Client: The target is a DUF4145 domain-containing protein from Poribacteria bacterium, possibly just one domain of it: MEKTDTEKLEILLKHWIEHNEEHAKEFGEWAERVKTLGNIAVHDDIGKAVEKMREANEYLLKALMMLER

My starting antibody Fv is: VH: EVQLVESGGGLVQPGGSLRLSCAASGFIGRFSSTHWVRQSPGKGLEWVARILISFGIIRYADSVKGRFTISADTSKNTAYLQMNSLRAEDTAIYYCSRLELLSRRIRTYWGQGTLVTVSS VL: DIQMTQSPILLSASVGDRVTITCRASQDVYPLLAWYQQRTNGSPRLLIYSASRLASGVPSRFSGSRSGTDFTLTISSLQPEDEADYYCQQLYSPTFTFGAGTKVEIK

Structure prediction before any mutation:
Amino acid sequence: MEKTDTEKLEILLKHWIEHNEEHAKEFGEWAERVKTLGNIAVHDDIGKAVEKMREANEYLLKALMMLER
Amino acid sequence: EVQLVESGGGLVQPGGSLRLSCAASGFIGRFSSTHWVRQSPGKGLEWVARILISFGIIRYADSVKGRFTISADTSKNTAYLQMNSLRAEDTAIYYCSRLELLSRRIRTYWGQGTLVTVSS
Amino acid sequence: DIQMTQSPILLSASVGDRVTITCRASQDVYPLLAWYQQRTNGSPRLLIYSASRLASGVPSRFSGSRSGTDFTLTISSLQPEDEADYYCQQLYSPTFTFGAGTKVEIK
Repeated sequence: MEKTDTEKLEILLKHWIEHNEEHAKEFGEWAERVKTLGNIAVHDDIGKAVEKMREANEYLLKALMMLER
Repeated sequence: EVQLVESGGGLVQPGGSLRLSCAASGFIGRFSSTHWVRQSPGKGLEWVARILISFGIIRYADSVKGRFTISADTSKNTAYLQMNSLRAEDTAIYYCSRLELLSRRIRTYWGQGTLVTVSS
Repeated sequence: DIQMTQSPILLSASVGDRVTITCRASQDVYPLLAWYQQRTNGSPRLLIYSASRLASGVPSRFSGSRSGTDFTLTISSLQPEDEADYYCQQLYSPTFTFGAGTKVEIK
């Protein structure tokens, strides 16, 4: 039986949310390394990118919740 | 089946600190969040904070920002609420609640609550 | 924050009555709204999620509906065990605000 587009999107949303967090964690680790090396500006920019990725994930989670209708 | 048990409440002076724990039993999926909800004596429910630890998402009510910190230890299936700079208006029963997103369904679980009293 | 205006504050009704509680959001929350029941000395219990979907184990006499930013919880035939406080909660804004509550009591 083929999955409906709704079922496919549910799987994709979960995958995208997980993938985005994997990247956000990696970004955060490198931001801390560069802070230790004294480059505060790079740390701050990568930290902002992590914040924005997690904000994006919050919208994807809301889409997933609305899709569960 | 998930059961939640809160602990760590008590009597504390204004300006003091307390750490609440919410221990969960049973299966905990990656798409679940833990919430702290409080209820002042004889009053309604007020949402305080949530953590979705698997995805690094933490949010606070304006009334507690900068004073409270929510965290979780997935290895112990336990969430925490660190409450600093406590005020009399923080006096309430604190519930933990878990929202699970399961295959196009939502389930919630609630603990029995722990009382926090902030009094001189 | 999104304000949730819940009415009535107090509702007194007889067993068998149809009971309606309303909740209005100050801005669009889409269908991301939940209804909870809290009996005296009890913890909250989820009744309805996504505005109209019945939670597992909740009797079918409970139902929810949405019209724009107006949300309704209905108990089709009030039972003695339904005496409780009822709260709506929006789950759209990250601050997840509750309504002030409705006390339902049996005459």

What is the site like?

Consultant: It is mostly helical, with the target's hydrophobic I17, L61, L64, M65 and M66 among charged residues such as E18, E21, E58 and K62. Structures and outcomes here are computed, not measured. HC and LC mark the antibody's heavy and light chains, each numbered sequentially.

Client: What about HC I to V at position 57, HC I to M at 106 and LC L to P at 91?

Consultant: That scores level with the start, which remains the template. HC V57 trades target N57 for R54, and HC M106 settles against target M65, which LC P91 leaves. The pose shifts, pulling HC F31 off target K14, L61 and L64, so gains and losses may cancel.

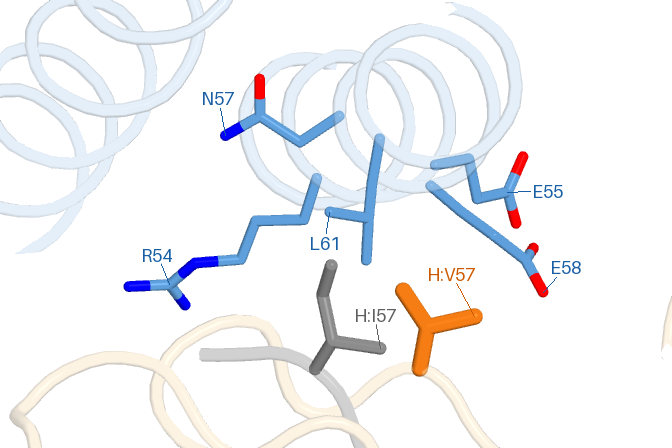
HC I to V at 57 near target R54, N57 and E58, with the old side chain gray, the new orange and the target blue. Each close-up shows one of several predicted models, with close polar atoms joined by dashes; the description keeps to bonds found in a majority of the models.

Client: And HC R to K at 30, HC F to K at 31 and LC Y to M at 92?

Consultant: This candidate scores below the template. It has no reliable pose, but HC F31 normally lies against target K14, I17, E18, L61 and L64, a partly greasy patch that probably suits lysine poorly.

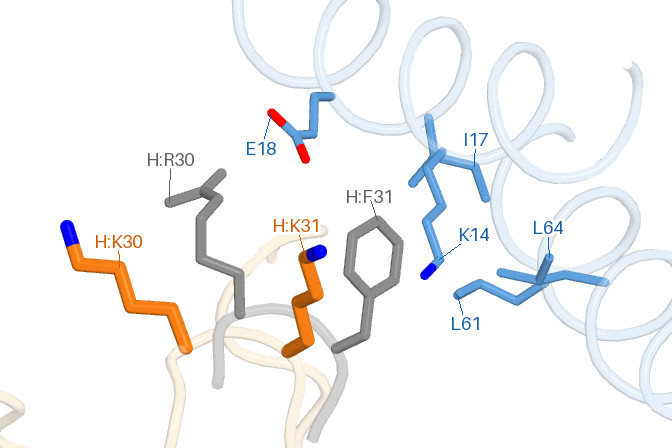
HC R to K at 30 and F to K at 31, laid onto the earlier pose near target I17, E18 and L61.

Client: LC S to W at 52, with LC Y to M at 92?

Consultant: The pair scores below the template, with its placement uncertain. LC S52 has no lasting contact, whereas LC Y92 rests on target K62 and M66 and makes a backbone hydrogen bond with K62. Losing that ring may hurt, though the bulky tryptophan could too.

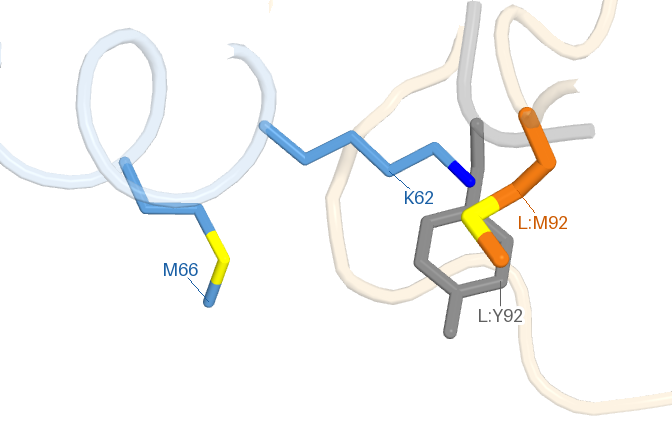
LC Y to M at 92 beside target K62 and M66.

Client: HC F to Y at 31, plus HC R to E at 105?

Consultant: It scores below the template and yields no dependable pose. HC R105 only grazes target E68, but glutamate there could repel it. The tyrosine's share is unclear.

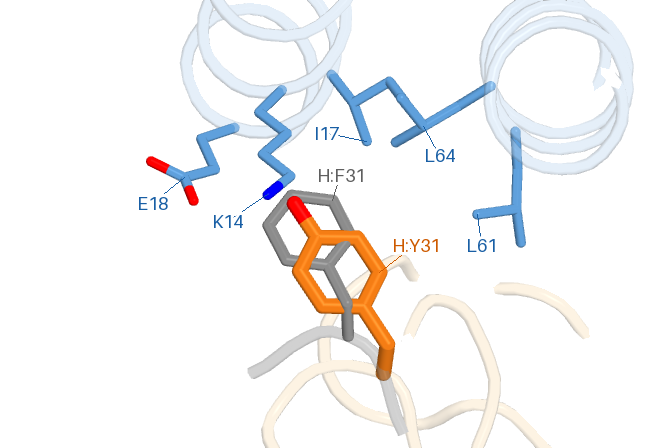
HC F to Y at 31 near target I17, E18 and L61.

Client: Suppose HC F to Y at 31 comes with LC P to I at 31 and LC R to K at 53?

Consultant: That ties, so the template stays. HC Y31 hydrogen-bonds to target E18 and keeps L61 and L64, but gives up K14 and I17. LC I31 reaches target M66, while LC K53 lets go of target R69.

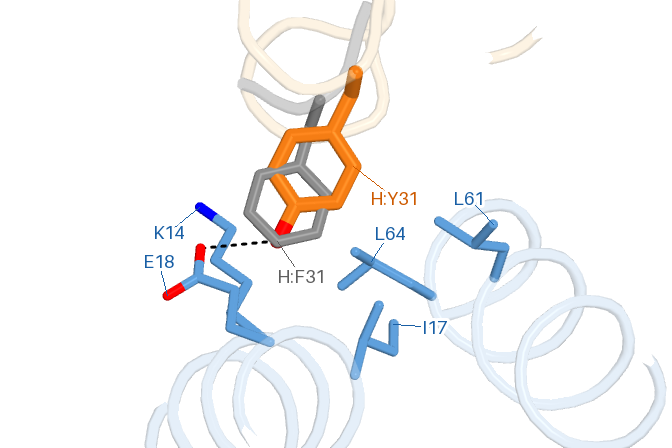
HC F to Y at 31 among target K14, I17, E18, L61 and L64.

Client: How about LC P to I at 31 and LC P to F at 94?

Consultant: These score above the template, and both are carried forward. The prolines offered little contact. Now LC I31 meets target M66, LC F94 lies against target E58, Y59 and K62, and HC L101 picks up target M65. The added nonpolar coverage plausibly helps.

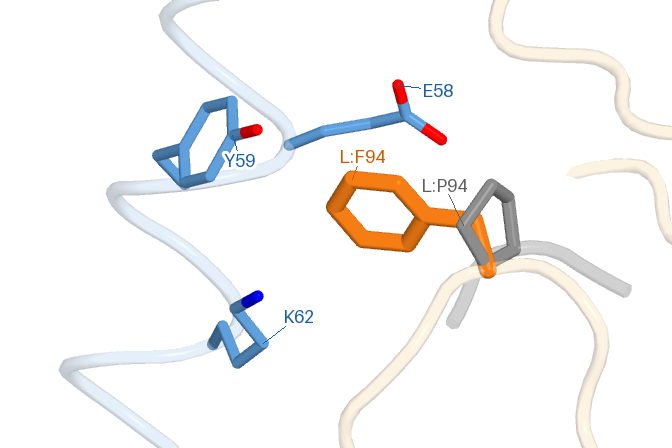
LC P to F at 94 beside target E58, Y59 and K62.

Client: HC R to K at 30, HC F to D at 31 and LC F to W at 94?

Consultant: This scores far below the template, without a trustworthy pose. In the template, HC R30 forms a salt bridge with target E18. Aspartate next door would bring like charge toward E18 and remove a hydrophobic ring, though the tryptophan may also fit badly.

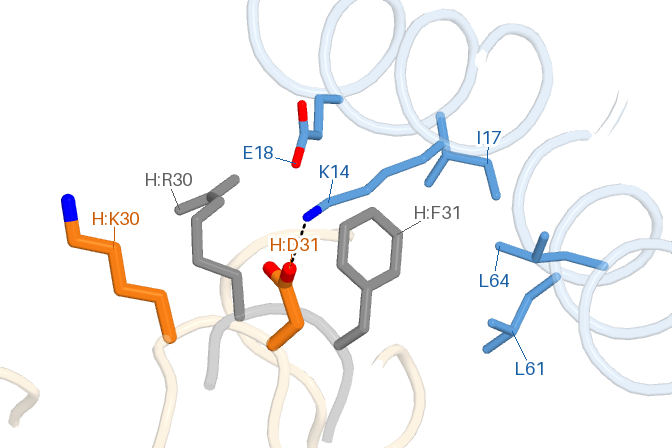
HC R to K at 30 and F to D at 31 near target I17, E18 and L61.

Client: HC L to I at 52 and LC Y to E at 30?

Consultant: Together they score above the template and become the new one. HC I52 loosens its contact with target L61, LC E30 touches target M66 as the tyrosine did, and LC Y92 loses M66. These contacts don't explain the gain.

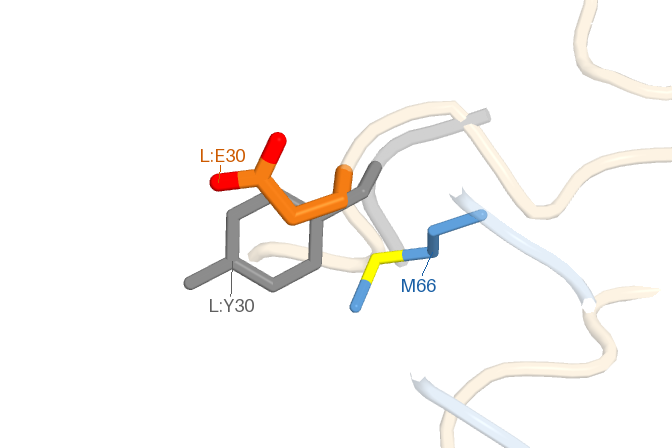
LC Y to E at 30 next to target M66.

Client: HC G to P at 56, HC S to P at 103 and LC F to L at 94?

Consultant: The candidate scores far below the template. LC L94 keeps target E58 but misses Y59 and K62, suggesting the ring's reach matters. HC P56 brushes target E21 instead of R54, and HC P103 loses faint contacts with target E10 and E68. The prolines may also strain their loops.

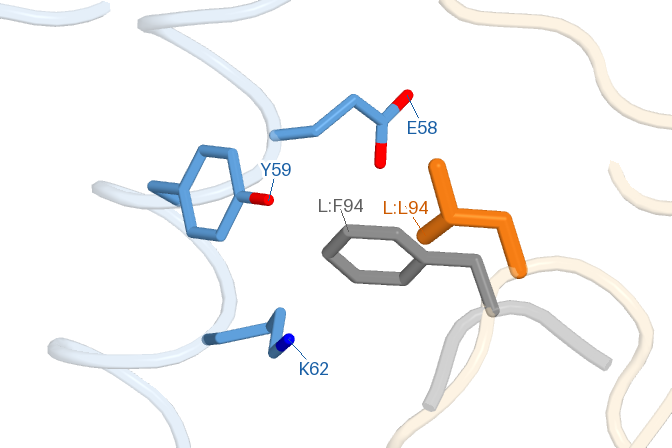
LC F to L at 94 near target E58, Y59 and K62.

Client: HC F to A at 55, HC G to Y at 56 and LC Y to F at 49?

Consultant: Those score far below the template. HC A55 keeps target E21 and gains a backbone hydrogen bond with R54, but loses I17 and E18. Neither new ring engages the target, and HC F31 slips off target K14 and L61. Lost hydrophobic packing is a likely cause.

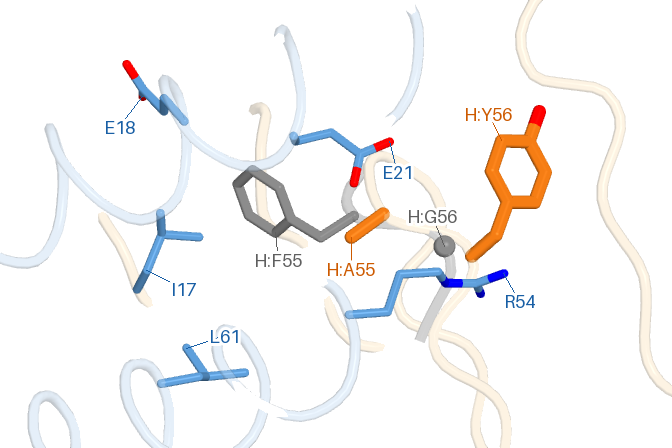
HC F to A at 55 and G to Y at 56 near target I17, E21 and R54.

Client: HC F to N at 55, LC S to Y at 50 and LC Y to Q at 92?

Consultant: The trio scores far below the template, with no credible pose. Polar amides replace rings that covered target I17 and K62, which may be costly. LC position 50, which only skimmed target E68, also gains bulk.

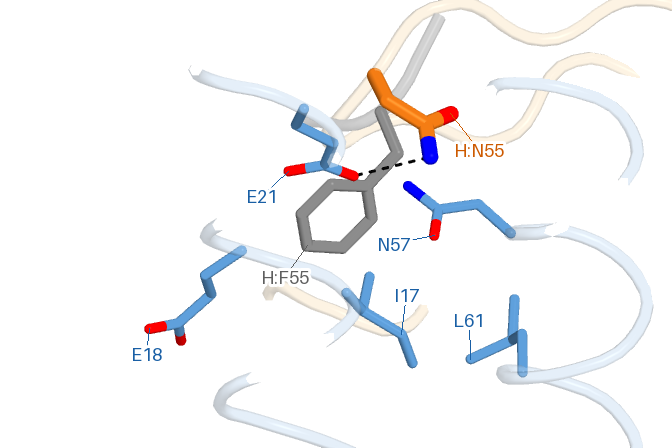
HC F to N at 55 near target I17, E18 and E21.

Client: HC F to Y at 31 with LC Y to L at 92?

Consultant: That scores below the template. HC Y31 bonds to target E18 but keeps only L61 of its other partners. LC L92 leaves target K62 for M66, and LC L32 loses target K62 and M65. Both patches look less well covered.

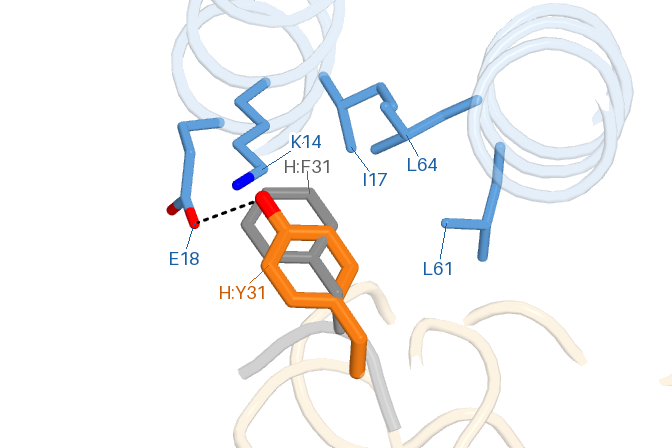
HC F to Y at 31 facing target E18, L61 and L64.

Client: HC L to M at 102 and LC F to G at 94?

Consultant: They score far below the template, and the pose is unresolved. HC L102 hardly reaches target E68, so I suspect the glycine, which strips the ring from target E58, Y59 and K62.

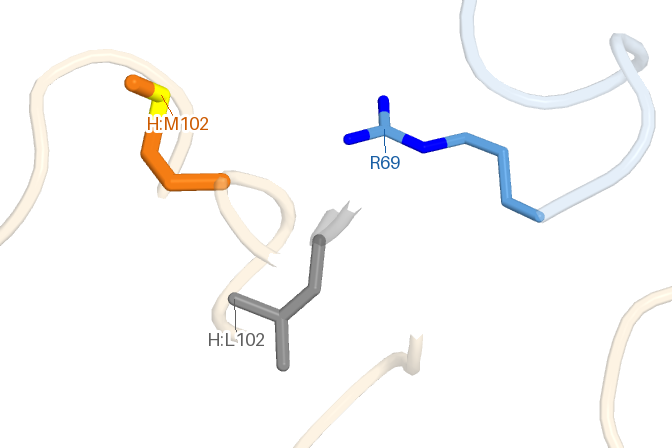
HC L to M at 102 near target R69.

Client: HC F to L at 55, HC G to T at 56 and LC R to K at 53?

Consultant: This set scores above the template, and all three are kept. HC L55 retains target I17 and E21, though not E18. Where glycine offered little, HC T56 hydrogen-bonds to target E21 and leans on R54. That may outweigh LC K53 releasing target R69 and LC F94 losing target K62.

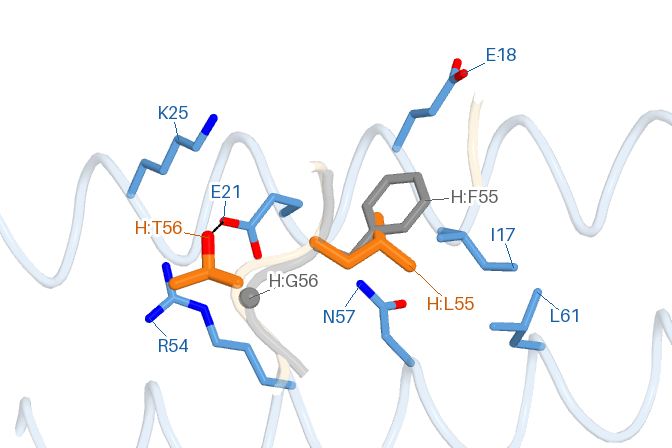
HC F to L at 55 and G to T at 56 near target I17, E21 and R54.

Client: HC R to I at 59, LC I to L at 31 and LC L to G at 91?

Consultant: The result scores far below the template. HC I59 loses the arginine's salt bridge with target E58, probably a major cost. The LC changes alter only glancing contacts, but HC F31 also leaves target K14 and L61, and HC L101 leaves target L64.

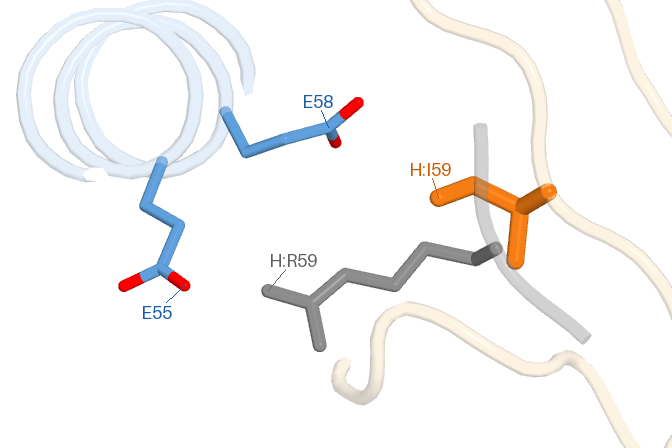
HC R to I at 59 near target E55 and E58.

Client: Which design comes out best?

Consultant: The one carrying HC I52, L55 and T56 with LC E30, I31, K53 and F94. It scores far above the start, with moderate confidence in its predicted interface: VH: EVQLVESGGGLVQPGGSLRLSCAASGFIGRFSSTHWVRQSPGKGLEWVARIIISLTIIRYADSVKGRFTISADTSKNTAYLQMNSLRAEDTAIYYCSRLELLSRRIRTYWGQGTLVTVSS VL: DIQMTQSPILLSASVGDRVTITCRASQDVEILLAWYQQRTNGSPRLLIYSASKLASGVPSRFSGSRSGTDFTLTISSLQPEDEADYYCQQLYSFTFTFGAGTKVEIK

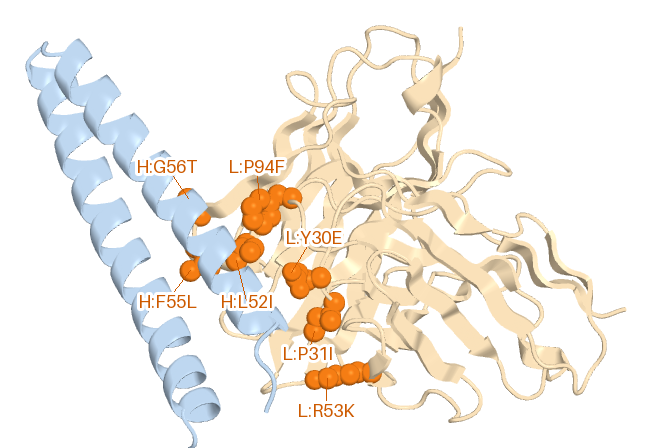
The final complex, target pale blue and binder pale orange, with side chains that differ from the start as orange spheres.

Client: So what does this target want?

Consultant: The predictions favor hydrophobic packing bordered by matched polar groups, though the changes come in sets, so individual credit is inferred. Target I17, L61, L64 and M65 suit a ring at HC 31 and leucines at HC 55, HC 101 and LC 32. Target K62 and Y59 suit LC Y92 and F94, respectively. Among the acids, target E58 pairs with HC R50 and R59, E18 with HC R30, and E21 with the hydroxyl of HC T56.

The predictions argue against charge at HC 31, small or polar residues at HC 55, shrinking LC F94, and replacing LC Y92 or HC R59.